# Swapping side chains in a nanobody against carbon monoxide dehydrogenase

The target is carbon monoxide dehydrogenase from *Sulfolobus acidocaldarius*.

Target sequence: MPQKLSGKFKVKDPAKAVQFASNYSNFISCIPTARDIKDKKFKLDATVGAMKVTVDGELIDYKITENGYVATVQIRGPGVTTTTTTKSTLNGDEVTWEAEYKNEGSMVAMLGNLLDTSVQTMMNQTAECIKNKLNS

Starting nanobody, numbered sequentially along the chain: QVQLVESGGGLVQPGGSLRLSCVASGFTVSDYLMNWFRQAPGKEREFVAGVLERSGVTYYADSVKGRFTVSRDDAKNTVYLQMNSLKPEDTGVYYCKRRNLRTGSSLWGQGTQVTVSS

Predicted starting complex, target first:
């Protein structure tokens, strides 16, 4: 499966999207099941196939760009570390996002496509949360 | 003529202060998103601070929060950047930028040099 994912959505108020992006805590709040948030570090429940496991997450980089932001998240679980970089761009009333991820660790081969499904589901759920917050 | 002119840069010692001005001509600053960016030699332009159109809500890069303050004076059609507790890593050319959130277009000023050095 590809290690890339992208999407786009409309926003009612572009200025609200700029304000949302100006504070990285807003991005973290949309990561599915994120809890025990201490600045850029948090815990979450990852679902991989039939397994549900609590893992550690960290927003390791967040840079505001000319027309959006770039965020890098690292999630560390038993035998797997996933690093995701998301670039988001606002043009007019449309947000376009592109993400790349890499899975590393001793369990990656054993879990196979179940990891990709888990990561991509979480990325889409994060984007949907952001879309809903910006359009509420 | 539509333009942005930055001024107020200079040489300052660490811990010092500077106030940058961005004077706008040909448009009303409160109608646009107004940003400050900076560029160190050999690096890409990076965001510093911004002020939202109309509301005037301000926001900052993490590296400058608590030290820099952006403001907008509608009567003078000017955006300011007050820079306190300056560090050598704040050295660079500071640019004022107007962004039209409806069209996505940007207008850049020519920049003003800030050098923080002992």
């Amino acid at each position: 499966m590809p290690q890339k994912l992208s999407g786009k959505f409309k926003v009612k108020d572009p200025a609200k999207a700029v304000q949302f992006a100006s504070n990285y805590s807003n991005f973290i709040s949309c990561i599915p099941t994120a809890r025990d948030i201490k600045d850029k570090k948090f815990k979450l429940d990852a679902t991989v196939g039939a397994m549900k496991v609590t893992v550690d997450g960290e927003l390791i980089d967040y840079k505001i760009t000319e027309n959006g932001y770039v965020a890098t998240v690292q999630i560390r679980g038993p035998g797997v570390t996933t690093t995701t970089t998301t670039k988001s761009t606002l043009n007019g009333d449309e947000v376009t996002w592109e993400a790349e991820y890499k899975n590393e660790g001793s369990m990656v081969a054993m879990l196979g496509n179940l990891l990709d499904t888990s990561v991509q589901t979480m990325m889409n759920q994060t984007a949907e949360c952001i879309k809903n917050k910006l359009n509420s | 003529q539509v333009q942005l002119v930055e001024s107020g840069g200079g040489l300052v010692q660490p811990g010092g202060s500077l106030r940058l001005s961005c004077v706008a001509s040909g448009f009303t600053v409160s109608d646009y998103l107004m940003n400050w960016f900076r560029q160190a030699p050999g690096k890409e332009r990076e965001f510093v601070a911004g002020v939202l159109e109309r509301s005037g809500v301000t926001y900052y890069a993490d590296s400058v929060k608590g030290r820099f303050t952006v403001s907008r004076d509608d009567a003078k059609n000017t955006v300011y950047l007050q820079m306190n507790s300056l560090k050598p890593e704040d050295t660079g050319v500071y640019y004022c930028k107007r962004r039209n959130l409806r069209t996505g277009s940007s207008l850049w000023g020519q920049g003003t040099q800030v050098t923080v050095s002992s």

All structures and binding outcomes here are computed predictions, with nothing measured.

## Mutant 1

The nanobody takes two swaps, leucine 33 to methionine in CDR1 and leucine 101 to phenylalanine in CDR3. Both leucines rest against Val18 on a target helix, where Leu101 also meets Pro14 and Ala15. Following these swaps, predicted binding is sharply reduced. No reliable pose emerges. The helix may not accommodate longer or bulkier side chains, though either swap could be responsible.

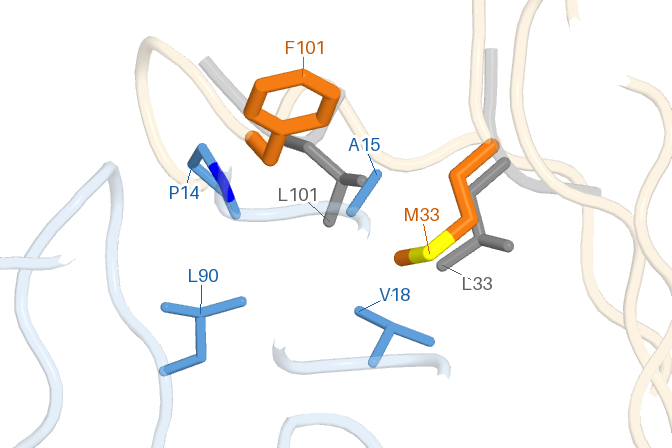
Leucine 33 to methionine and leucine 101 to phenylalanine, with old side chains gray, new ones orange, and target Pro14, Ala15, Val18 and Leu90 blue. Throughout, dashed lines are the polar contacts of just the one model drawn; some don't hold up in repeat predictions, and the text doesn't count them.

## Mutant 2

The same helix-facing pair changes, leucine 33 to alanine and leucine 101 to isoleucine. This mutant is predicted to be a much weaker binder than its parent, the starting design. Its placement is uncertain. Alanine may leave a gap over target Val18, or isoleucine's branch near the backbone may fit poorly.

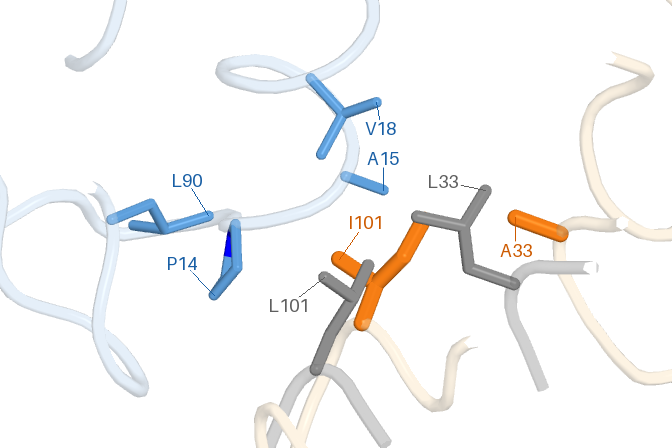
Leucine 33 to alanine and leucine 101 to isoleucine beside target Pro14, Ala15 and Val18.

## Mutant 3

Leucine 101 to isoleucine now accompanies tyrosine 59 to glutamate in CDR2, where the ring lies against target Val18 and Ser22. With both in place, the modelled nanobody engages the target far worse than the parent. It finds no convincing pose. A charge beside valine is plausibly costly, but isoleucine remains a suspect too.

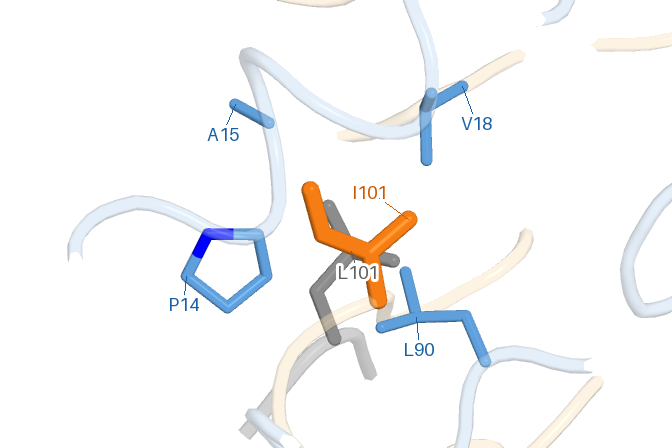
Leucine 101 to isoleucine near target Pro14, Ala15, Val18 and Leu90.

## Mutant 4

The swaps are valine 57 to lysine in CDR2 and arginine 99 to phenylalanine in CDR3. Val57 only grazes target Gln19, whereas Arg99 hydrogen-bonds to the target's Asn67 and Leu90 backbone. This variant is expected to bind far worse. Its contacts cannot be assigned, but a phenyl ring cannot donate arginine's hydrogen bonds, which may contribute.

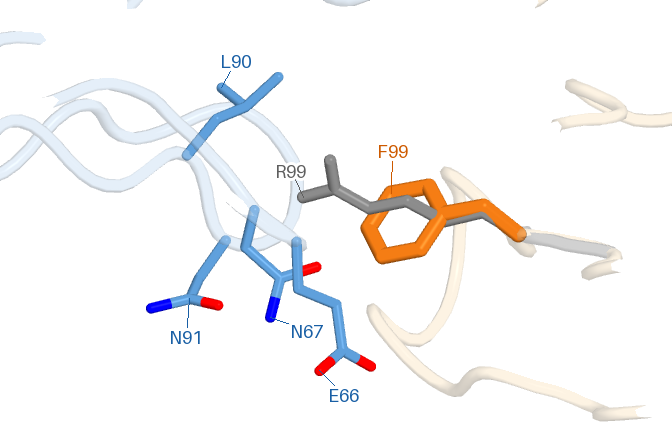
Arginine 99 to phenylalanine, laid onto the parent's pose, with target Glu66, Asn67 and Leu90.

## Mutant 5

Arginine 99 to phenylalanine returns with glutamate 53 to glycine, at a CDR2 position lacking any steady target contact. After these swaps, computed binding drops steeply, and the pose is unresolved. Suspicion grows around the lost arginine, although glycine could also loosen CDR2.

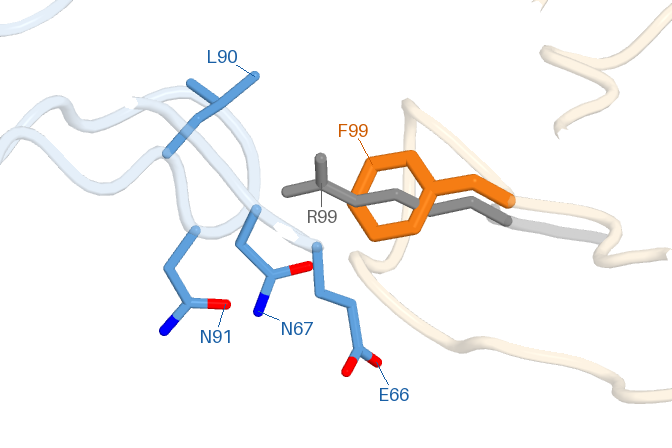
Arginine 99 to phenylalanine beside target Glu66, Asn67, Leu90 and Asn91.

## Mutant 6

Here leucine 33 to arginine joins leucine 52 to tryptophan in CDR2. Both leucines cover target Val18, and Leu52 also touches neighbouring Gln19. The result is a far weaker predicted binder than the parent. Without a dependable pose, I can only infer that buried charge, extra bulk or both disrupt this greasy patch.

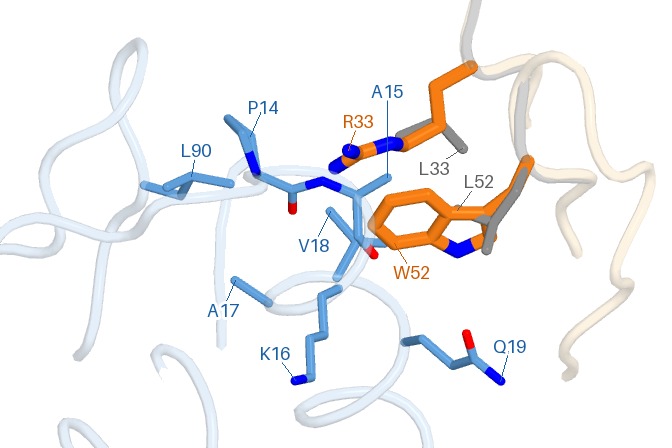
Leucine 33 to arginine and leucine 52 to tryptophan, overlaid on the parent's pose, near target Ala15, Val18 and Gln19.

## Mutant 7

Valine 57 to tyrosine replaces the CDR2 side chain that just brushes target Gln19. With tyrosine in place, the target is predicted to be engaged better than by the parent.

Tyr57 lies against target Gln19 and hydrogen-bonds to target Ser22. Its ring probably spans a gap valine cannot, delivering a hydroxyl to the helix's polar residues. Elsewhere, binder Leu52 picks up target Ala15, and binder Arg99 trades its hydrogen bond with target Asn67 for a salt bridge to target Glu66. This mutant becomes the parent.

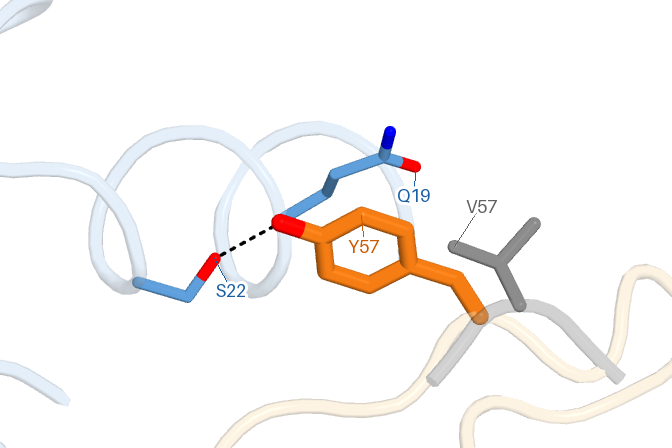
Valine 57 to tyrosine beside target Gln19 and Ser22.

## Mutant 8

Glycine 56 to aspartate in CDR2 comes with asparagine 100 to aspartate in CDR3. Neither original residue touches the target consistently. This variant is expected to bind better.

Neither aspartate makes a steady contact either. Relative to the parent, binder Lys97 gains a hydrogen bond to the target's Glu66 backbone, while binder Arg99 recovers its bond to target Asn67 and gives up the salt bridge. An effect on loop shape or overall charge is possible, but the contacts offer no clear explanation. Both swaps carry forward.

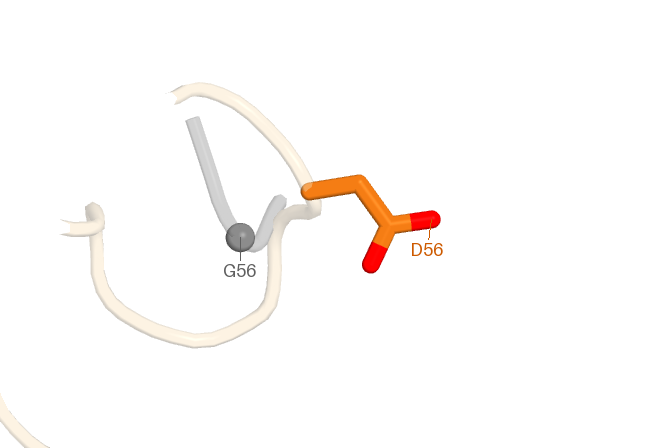
Glycine 56 to aspartate, with no target residue close enough to draw.

## Mutant 9

Leucine 101 to phenylalanine now comes alone, at the position covering target Pro14, Ala15 and Val18. Following this swap, modelled binding is greatly reduced.

The ring keeps those partners and even reaches target Leu90. However, packing is lost between binder Tyr59 and target Ile64, and between binder Lys97 and target Glu66. My reading is that the larger side chain shifts the nanobody, so an added local contact comes at the expense of the wider fit.

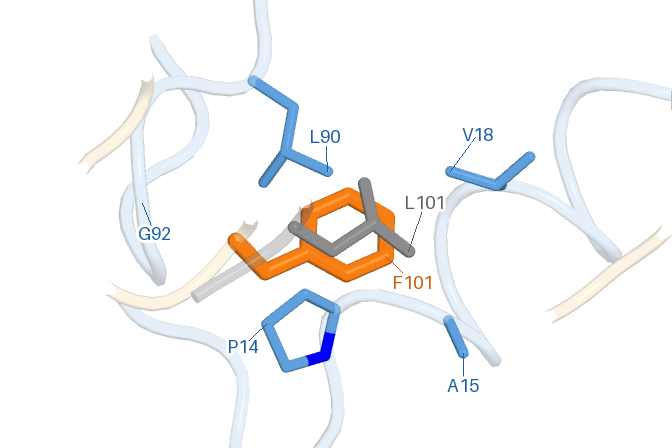
Leucine 101 to phenylalanine among target Pro14, Ala15, Val18, Leu90 and Gly92.

## Mutant 10

Tyrosine 59 to histidine is paired with arginine 99 to glutamate. The parent's Tyr59 spans target Val18, Ser22 and Ile64, and its Arg99 hydrogen-bonds to the target's Asn67 and the backbones of Glu66 and Leu90. This mutant is computed to be a much weaker binder, with no settled pose. Glutamate cannot donate to backbone carbonyls and histidine offers less nonpolar surface, so both may hurt.

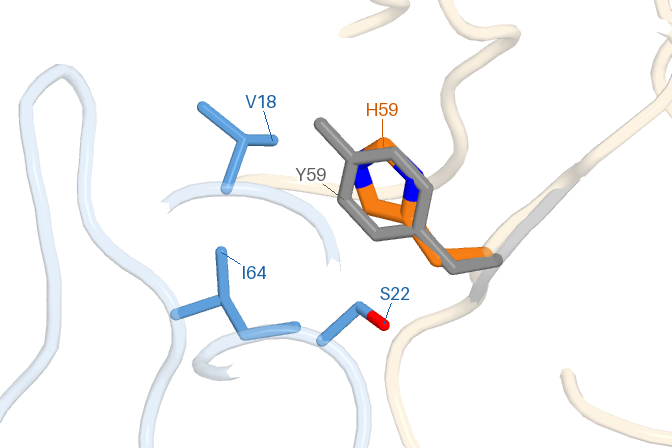
Tyrosine 59 to histidine, placed on the parent's pose, with target Val18, Ser22 and Ile64.

## Mutant 11

Two CDR2 rings change, tyrosine 57 to tryptophan and tyrosine 59 to glutamate. Together they cover target Val18, Gln19, Ser22 and Ile64. With these swaps in place, predicted engagement is far poorer than the parent's. No trustworthy interface appears, perhaps because position 57 loses its hydroxyl while position 59 loses its aromatic face.

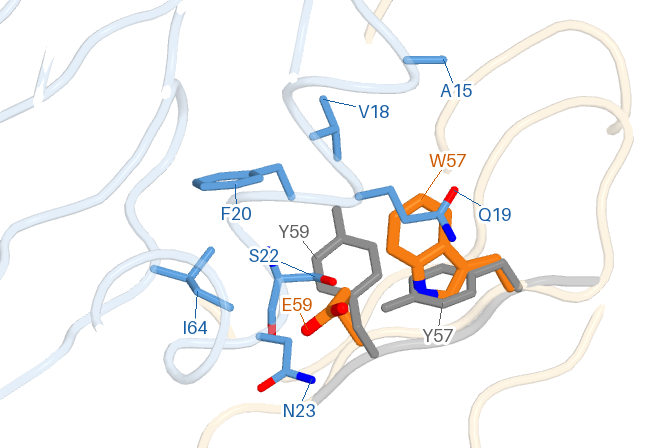
Tyrosine 57 to tryptophan and tyrosine 59 to glutamate, laid onto the parent's pose, near target Val18, Gln19, Ser22 and Ile64.

## Mutant 12

Leucine 33 to phenylalanine alters a contact with target Val18, and arginine 99 to phenylalanine alters the partner of target Glu66, Asn67 and Leu90. The variant is expected to bind far worse. It cannot be placed reliably. Missing hydrogen bonds are again a plausible cause, possibly compounded by crowding at the helix.

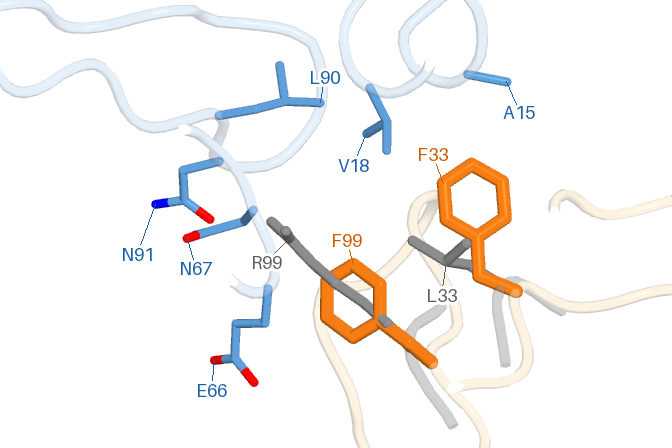
Leucine 33 to phenylalanine and arginine 99 to phenylalanine with target Val18, Glu66, Asn67 and Leu90.

## Mutant 13

Arginine 99 to asparagine is a single swap at that same link to the target's Glu66, Asn67 and Leu90. Following it, predicted binding falls heavily, leaving no well-defined pose. Polarity alone seems insufficient: asparagine can donate hydrogen bonds, but lacks arginine's reach and positive charge. That reading also fits the phenylalanine and glutamate mutants.

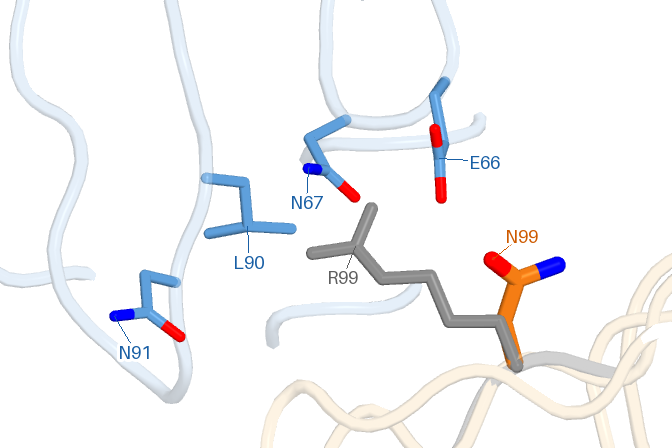
Arginine 99 to asparagine, overlaid on the parent's pose, beside target Glu66, Asn67 and Leu90.

## Mutant 14

Tyrosine 57 to glutamine accompanies glycine 104 to leucine in CDR3. The tyrosine contacts target Gln19 and Ser22, while the glycine skims target Asn91. Compared with the parent, this is a far weaker predicted binder, and its contacts are uncertain. Flexible glutamine may be a poor substitute for the ring, or leucine may strain a loop that needs glycine.

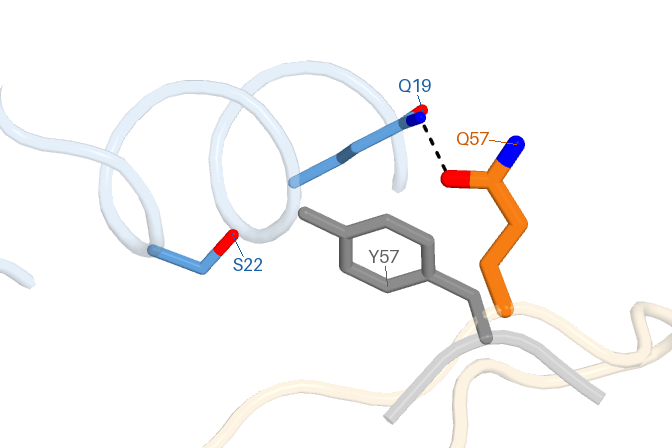
Tyrosine 57 to glutamine near target Gln19 and Ser22.

## Mutant 15

Tyrosine 59 to phenylalanine comes with serine 106 to asparagine in CDR3. The tyrosine sits on target Val18, Ser22 and Ile64, and the serine hardly reaches target Glu66. With both swaps in place, the modelled nanobody engages the target better than the parent.

Phe59 retains the ring's contacts, suggesting the hydroxyl is dispensable here. Asn106 adds a hydrogen bond to target Asn67, although binder Lys97 loses its packing and salt bridge with target Glu66. Either swap could supply the gain, and both are kept.

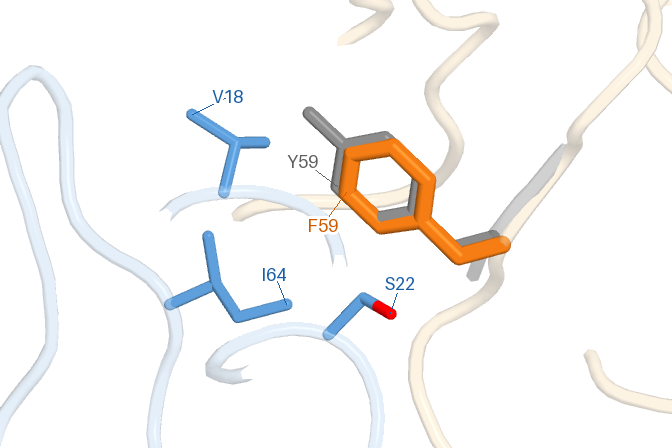
Tyrosine 59 to phenylalanine beside target Val18, Ser22 and Ile64.

## What this target wants

Mutant 15 is the best design overall, predicted to bind far better than the start. It carries Asp56, Tyr57, Phe59, Asp100 and Asn106.

Final sequence: QVQLVESGGGLVQPGGSLRLSCVASGFTVSDYLMNWFRQAPGKEREFVAGVLERSDYTFYADSVKGRFTVSRDDAKNTVYLQMNSLKPEDTGVYYCKRRDLRTGSNLWGQGTQVTVSS

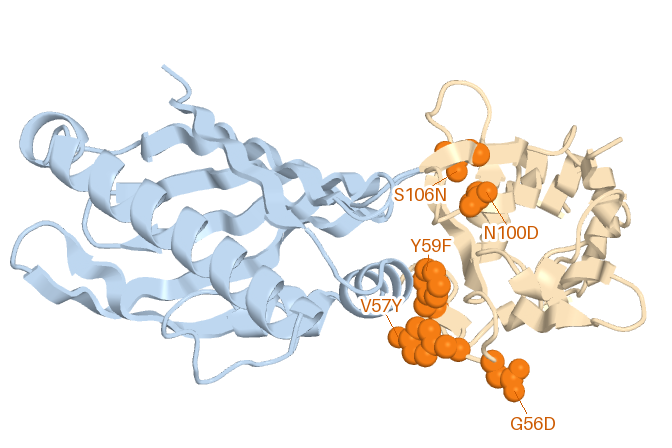
The final complex, with the target pale blue, the nanobody pale orange and side chains that differ from the start as orange spheres.

The predictions favor a snug nonpolar cover around target Val18, made from binder leucines at 33, 52 and 101 and a phenyl ring at 59. At binder position 57 they prefer tyrosine, which reaches target Gln19 and Ser22. In the framework, Phe37, Phe47 and Trp108 lie along target residues 64 to 66, and Asp62 pairs with target Lys40.

Around the target's Glu66 and Asn67, they favor hydrogen bonds from binder Lys97, Asn106 and especially Arg99, which also reaches the target's Leu90 backbone. The binder's aspartates at 56 and 100 are favored as a pair, apparently indirectly.

The clearest things to avoid in the binder are replacing Arg99 and enlarging Leu101 to phenylalanine. Less certainly, since those swaps came in pairs, the predictions also discourage changing Leu33, giving up Tyr57, or placing charge against target Val18.